Target, a hydrolase from a Flavobacteriia bacterium (possibly one domain): MTIYLDFDGTVVEHHYPAIGAENPHALRVIRALQDQGHSVILNTYRADLNDGSLEESLAYLNDPERNLLPITQHTPLKIHPGPFDLNEAIRFNKVFLDDIAESIPLIPNRVLDHGLMVDWVSVELELQKFGLL

Starting design, an 81-residue minibinder: MSEEGKEYLEKAIRKVKLYYGPDGNPTPKQQKAPLKFLSSSLKYILSIDPDFDLEEAEKLILKELPNLDEEKLKKRIRPLR

A model of the two together, with the target as the first chain:
Amino acid sequence: MTIYLDFDGTVVEHHYPAIGAENPHALRVIRALQDQGHSVILNTYRADLNDGSLEESLAYLNDPERNLLPITQHTPLKIHPGPFDLNEAIRFNKVFLDDIAESIPLIPNRVLDHGLMVDWVSVELELQKFGLL
Amino acid sequence: MSEEGKEYLEKAIRKVKLYYGPDGNPTPKQQKAPLKFLSSSLKYILSIDPDFDLEEAEKLILKELPNLDEEKLKKRIRPLR
């Protein structure tokens, strides 16, 4: 299926314009999704800013040391995220992994003293329960 | 406004604010992206709550993002009705 992946607050703590601290387990679960044959596509608000920050997020994800398969952006602009609902994801062959997606599990930032980010441990467990990992 | 729709709108507004400096407020020259994103948020909310109060939504958006152009926001909201 198609995975629309947000960046700030999802892969990293949201510290725009800087790239925040890595969100624990994000890269590992993203690679696991790629290894299962899912298409992971970057879907970030940075695409709408036209300030080079989209390219920075792509460079982060495609850095060889981060051990992901290549990630590209499908559209030139952010698609507004739908819900994190795996019954619907299977039905429509797409899911949004985005910190503002309805019902997505969240945890507090670890390095920043405020804010929330996607809980990849819980996301991984739900993906496994639905056979997507 | 339903509580669920209002909470989603507030999350969308907070997401926007995180991209626009320490005060979280798009400048008059930064209108396109926030208006597009927030109108898409309202379209999603209406798909799950067709009676969502767009007048109250507009007031909340302008309260939190006072530099957004009210007439451009109304123009984006009007077709959603």

The site consists mostly of target loops, including D6, D8, H14, Y16, L77 to P83 and D98 to E102, with Y45 and D48 in helices. The binder meets it through helix 1, the following loop and helix 2. Nothing here is measured: all structures and binding outcomes are model predictions. Each variant is built on the best design so far, and its mutations are kept only if it does better.

## Variant 1

For Y19I+P34I, predicted binding is sharply down from the starting design, and no reliable pose emerges. In helix 1, binder Y19 hydrogen-bonds to target D8 and lies against D8, H14, Y16, Y45 and L49, whereas binder P34 in helix 2 only grazes target Y45. Losing the ring and hydroxyl is the likelier cause, although the mutations are not separated.

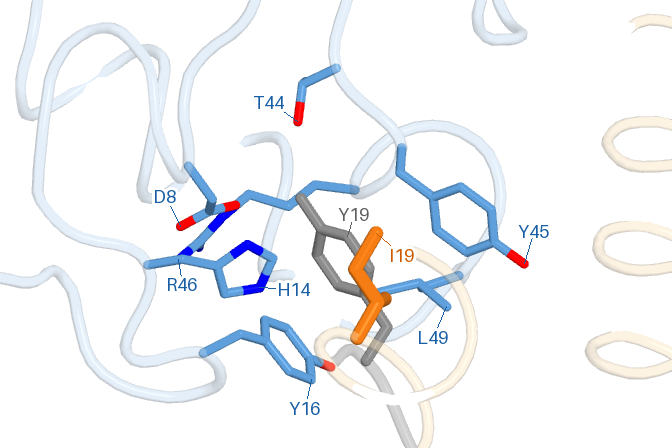
Y19I (old side chain gray, new orange) is overlaid on the earlier pose near target D8, H14, Y16 and Y45 (blue). Dashes in these pictures mark polar contacts in a single prediction; only those that persist from model to model count as bonds in the text.

## Variant 2

Against the best design so far, Y8A+Q30M has a much looser predicted hold. Binder Y8 in helix 1 hydrogen-bonds to target H80 and the P81 backbone, while the small alanine makes no lasting contact. The binder adopts a different pose, in which loop residue 30, previously free, meets target R110 as methionine.

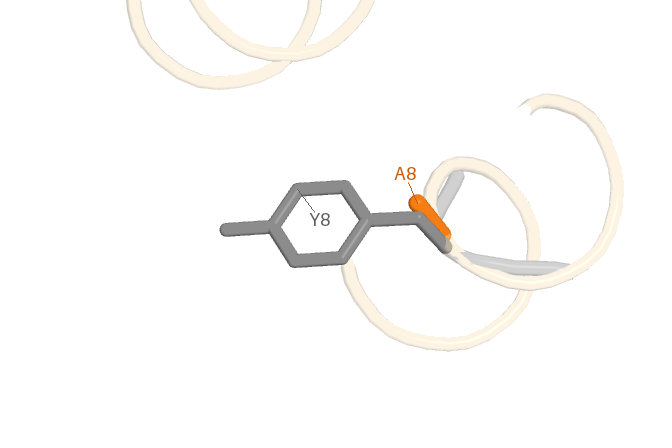
Y8A is shown with the old binder overlaid on the new pose and no target residue close enough to draw.

## Variant 3

Between K15H+Y19L and the best design so far, the predicted advantage goes heavily to the latter. Binder K15 in helix 1 forms salt bridges with target D6 and D99 and hydrogen-bonds to the D8 backbone. Histidine is shorter and mostly neutral, and leucine lacks the hydroxyl of Y19. Either loss could explain why the variant cannot be placed with confidence.

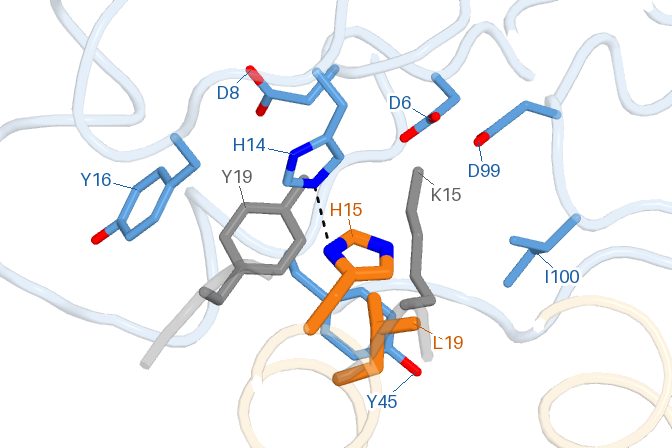
K15H+Y19L is shown near target D6, D8, H14, Y45 and D99.

## Variant 4

For K11R+L65I, predicted binding is up. Binder K11 in helix 1 rests against target I100; arginine keeps that contact, hydrogen-bonds to the I100 backbone and reaches E102. Binder loop position 65 has no persistent contact either way, and binder A33 loses touch with target Y45. The longer reach of arginine plausibly accounts for the gain, though it is not tested alone. Both mutations are carried forward.

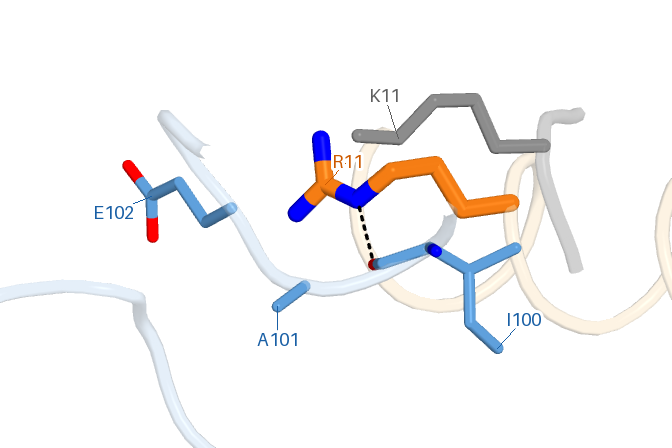
K11R is shown beside target I100, A101 and E102.

## Variant 5

L18M+F37W holds the target more loosely than the best design so far in the prediction. At the end of binder helix 1, methionine retains the packing and backbone hydrogen bond of L18 with target H14. In helix 2, tryptophan lies against target Y45, K78 and H80, as F37 does, and adds a backbone hydrogen bond with H80. These contacts do not explain the decline.

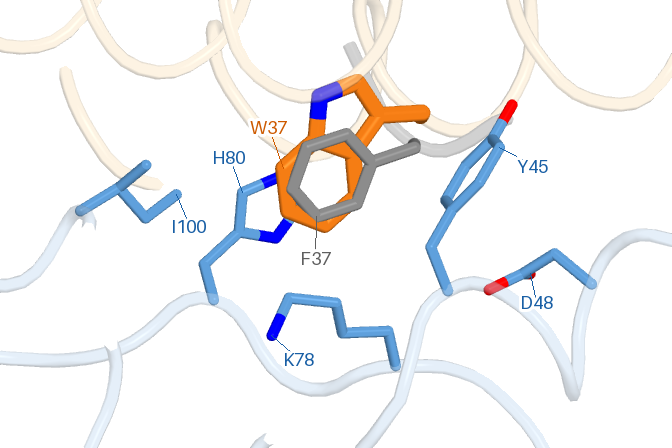
F37W is shown among target Y45, K78, H80 and I100.

## Variant 6

Set against Y20W+F37Y, the best design so far has a large predicted advantage, and the variant finds no dependable pose. Binder loop residue Y20 hydrogen-bonds to target Y45 and touches L49. Tryptophan replaces its hydroxyl with a bulkier ring system, while F37Y adds a hydroxyl to a packed ring. Either may disturb the fit around target Y45.

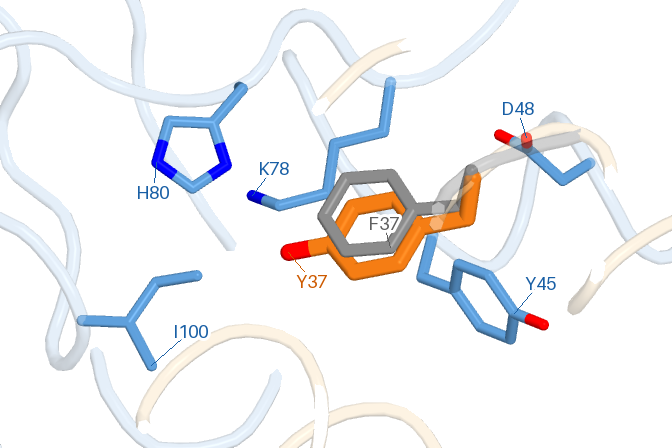
F37Y is overlaid on the earlier pose near target Y45, K78 and H80.

## Variant 7

For R11H+F37M, predicted binding falls steeply, leaving the pose unresolved. Histidine probably cannot match the reach of binder R11 to target I100 and E102. Methionine keeps position 37 hydrophobic but gives up the flat ring lying against target Y45, K78 and H80.

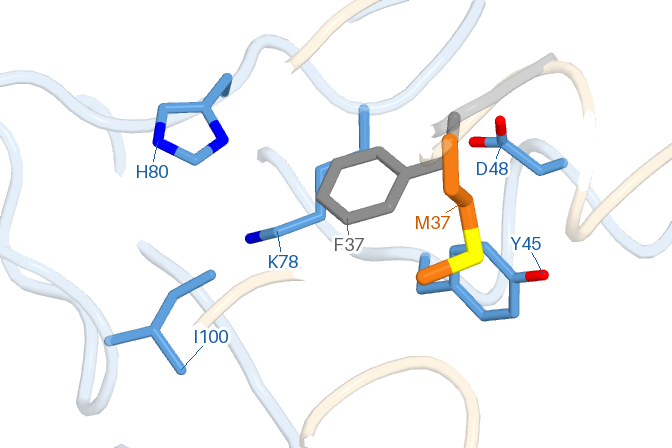
F37M is overlaid on the earlier pose near target Y45, K78 and H80.

## Variant 8

Relative to the best design so far, the modelled hold of Y8F+P34S is much weaker. Binder Y8 by now hydrogen-bonds to target E102; phenylalanine cannot, and touches H80 instead. Serine, like P34, only brushes target Y45. Binder Y20 loses its contacts with Y45, while binder K29 gains a hydrogen bond to the target N50 backbone. This rearrangement may contribute, but cannot be assigned to either mutation.

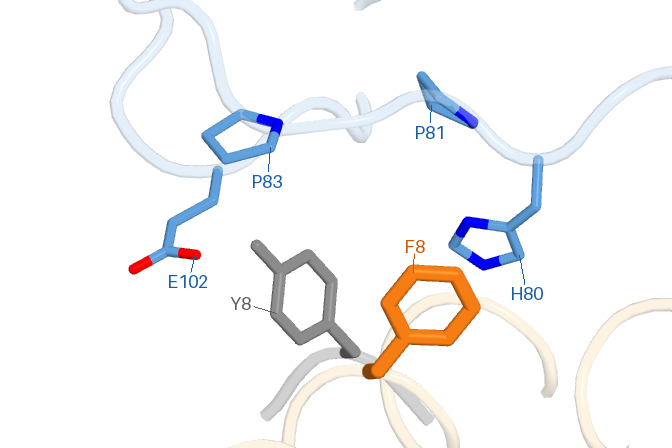
Y8F is shown near target H80, P81, P83 and E102.

## Variant 9

Comparing Y8Q+Y19N with the best design so far, the prediction strongly favors the latter and gives the variant no credible pose. Both amides can form hydrogen bonds, but neither offers the broad surface of tyrosine. Asparagine at binder position 19 is probably too short to span target D8, H14, Y16, Y45 and L49.

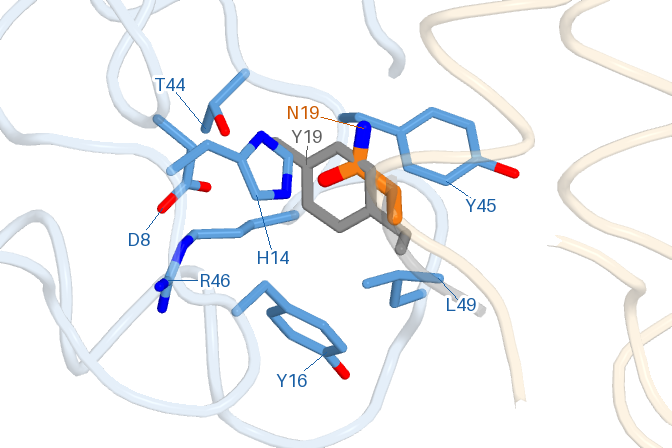
Y19N is overlaid on the earlier pose near target D8, H14, Y16 and Y45.

## Variant 10

For Y8I+L18N, predicted binding rises. Isoleucine gives up the hydrogen bond of binder Y8 to target E102 but fits against both H80 and E102, so that bond appears dispensable. Asparagine preserves the contacts of binder L18 with target H14. Binder A33 regains target Y45, and binder S40 hydrogen-bonds to the target H80 backbone. Helix 2 may therefore seat better, though neither mutation can be credited alone. Both are carried forward.

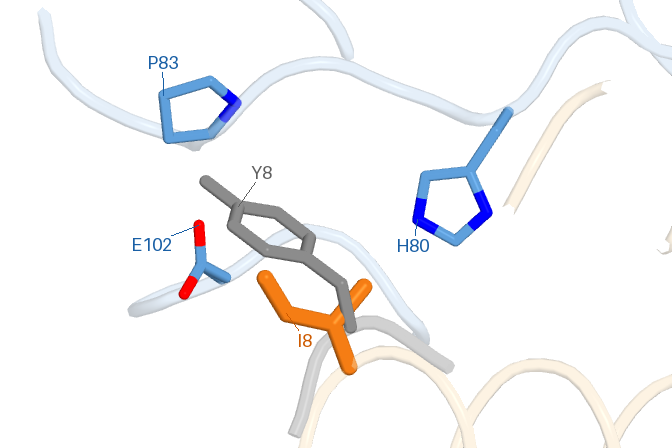
Y8I is shown beside target H80, P83 and E102.

## Variant 11

Y20F+F37L is predicted to hold far less firmly than the best design so far. Phenylalanine at binder position 20 touches target Y45 and L49 but cannot keep the hydrogen bond to Y45. Leucine at 37 retains target Y45 and gains I79, but loses K78, H80 and I100. It seems too small to bridge these parts of the site.

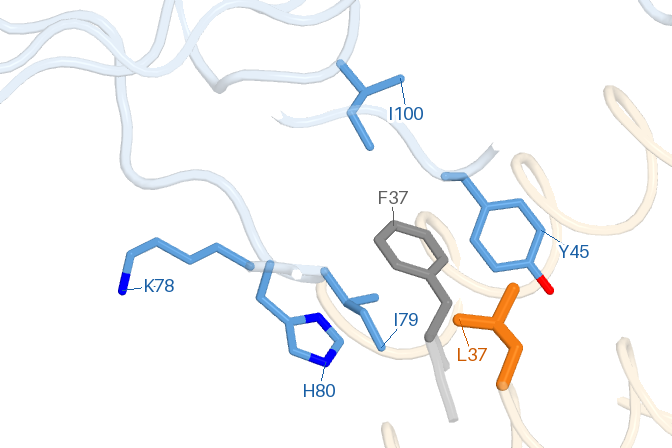
F37L is shown among target Y45, K78, I79, H80 and I100.

## Variant 12

R11F+F37L versus the best design so far yields a wide predicted margin for the latter, with no trustworthy pose for the variant. Binder R11, which now simply rests on target I100, becomes an uncharged ring near acidic target residues. That may be unfavorable, but F37L again removes the bridging ring and could be sufficient.

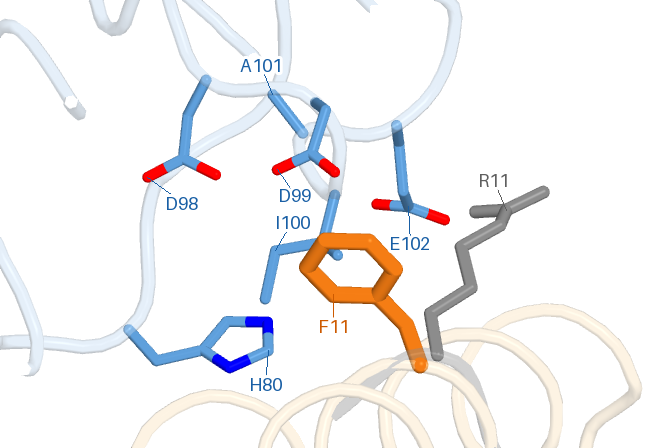
R11F is overlaid on the earlier pose near target D99, I100 and E102.

## Variant 13

For A12N+N18Y, predicted binding drops sharply and the placement is uncertain. Binder A12 in helix 1 just skims target H80 and I100, so asparagine may crowd them. Tyrosine at binder position 18 is bulkier than the leucine, methionine and asparagine that all contact target H14, and may not fit there.

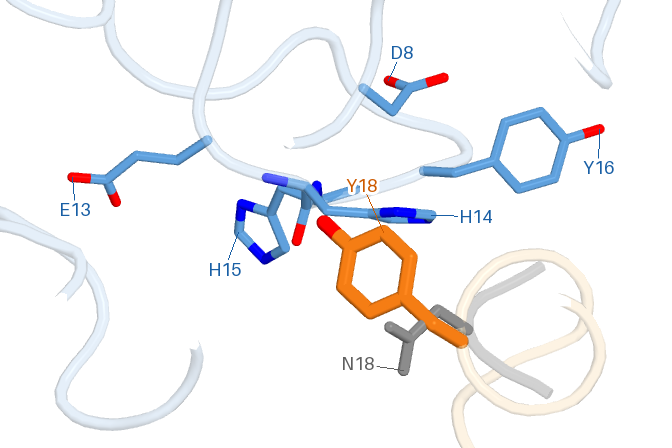
N18Y is overlaid on the earlier pose near target H14, H15 and Y16.

## Variant 14

Judged against the best design so far, Y19F+Y20K has a far looser computed hold. Binder F19 loses the hydrogen bond to target D8 and keeps only H14 and Y45. Binder K20 leaves target Y45 and scarcely reaches H15 and Y16. The pose shifts: binder N18 loses its bond to target H14, and binder F37 loses target H80. New contacts from binder K15 and K32 evidently do not compensate, suggesting that the tyrosines help position the binder.

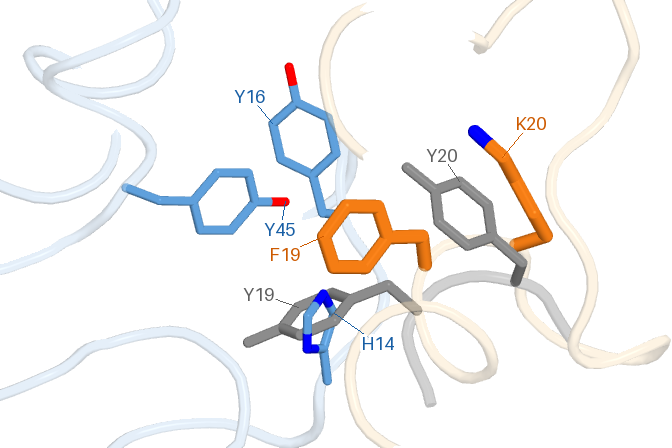
Y19F+Y20K is shown near target H14, Y16 and Y45, with the old binder overlaid on the new pose.

## Variant 15

Between K15L+V16Q and the best design so far, the latter leads by far in predicted binding, and the variant has no well-defined pose. Leucine cannot replace the salt bridges of binder K15 with target D6 and D99. Glutamine also puts a longer, polar side chain where binder V16, in helix 1, meets target Y45.

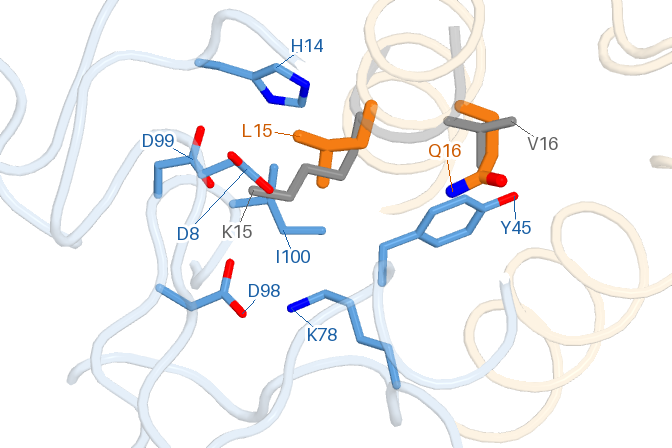
K15L+V16Q is overlaid on the earlier pose near target D8, Y45, D99 and I100.

## Variant 16

For A12E+Y44E, predicted binding is far lower, again without a reliable pose. Binder Y44 in helix 2 covers target H80, G82 and P83 and hydrogen-bonds to E102. Glutamate removes that ring and probably repels E102, while A12E places another negative charge close to target H80 and I100.

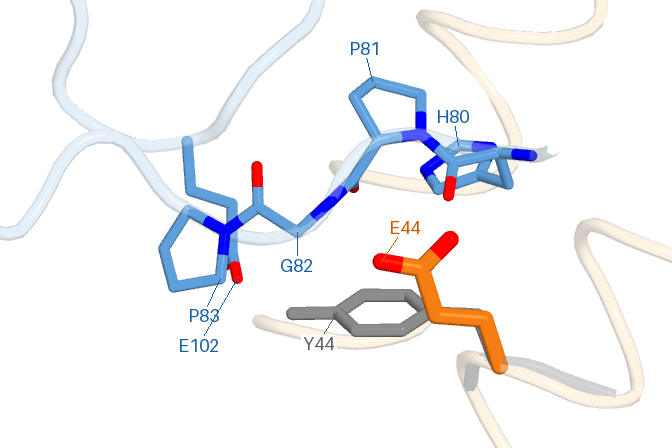
Y44E is overlaid on the earlier pose near target H80, G82, P83 and E102.

## Final design

The best design overall is variant 10, carrying Y8I+K11R+L18N+L65I. Its interface is modelled with confidence, and its predicted binding is far better than that of the starting design.

Final sequence: MSEEGKEILERAIRKVKNYYGPDGNPTPKQQKAPLKFLSSSLKYILSIDPDFDLEEAEKLILKEIPNLDEEKLKKRIRPLR

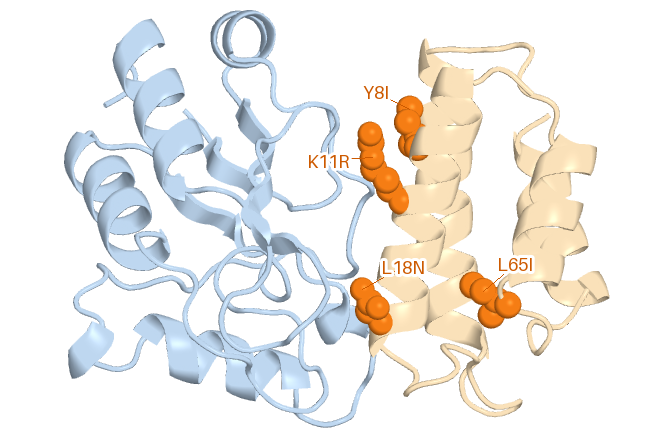
The final complex shows the target in pale blue, the binder in pale orange and the mutated side chains as orange spheres.

Although every comparison involves paired mutations, the predictions consistently favor keeping the original core. Binder K15 supplies a long, positive side chain for target D6 and D99. Binder Y19 and Y20 supply rings and hydroxyls that hydrogen-bond to target D8 and Y45, respectively. Binder F37 bridges target Y45, K78, H80 and I100; variants with larger, more polar or aliphatic replacements all fare worse. Binder Y44 covers target H80, G82 and P83, with binder S40 and S41 hydrogen-bonding to H80.

Around this core, the predictions favor binder arginine at 11 against target I100, isoleucine at 8 against H80 and E102, and asparagine at 18 against H14, with alanine at 12 and valine at 16 retained. They disfavor removing the charge at 15, replacing the core aromatics, adding bulk at 12 or 18, and introducing acidic residues near target E102. Binder E4 still lies close to that glutamate, a possible repulsion that remains untested.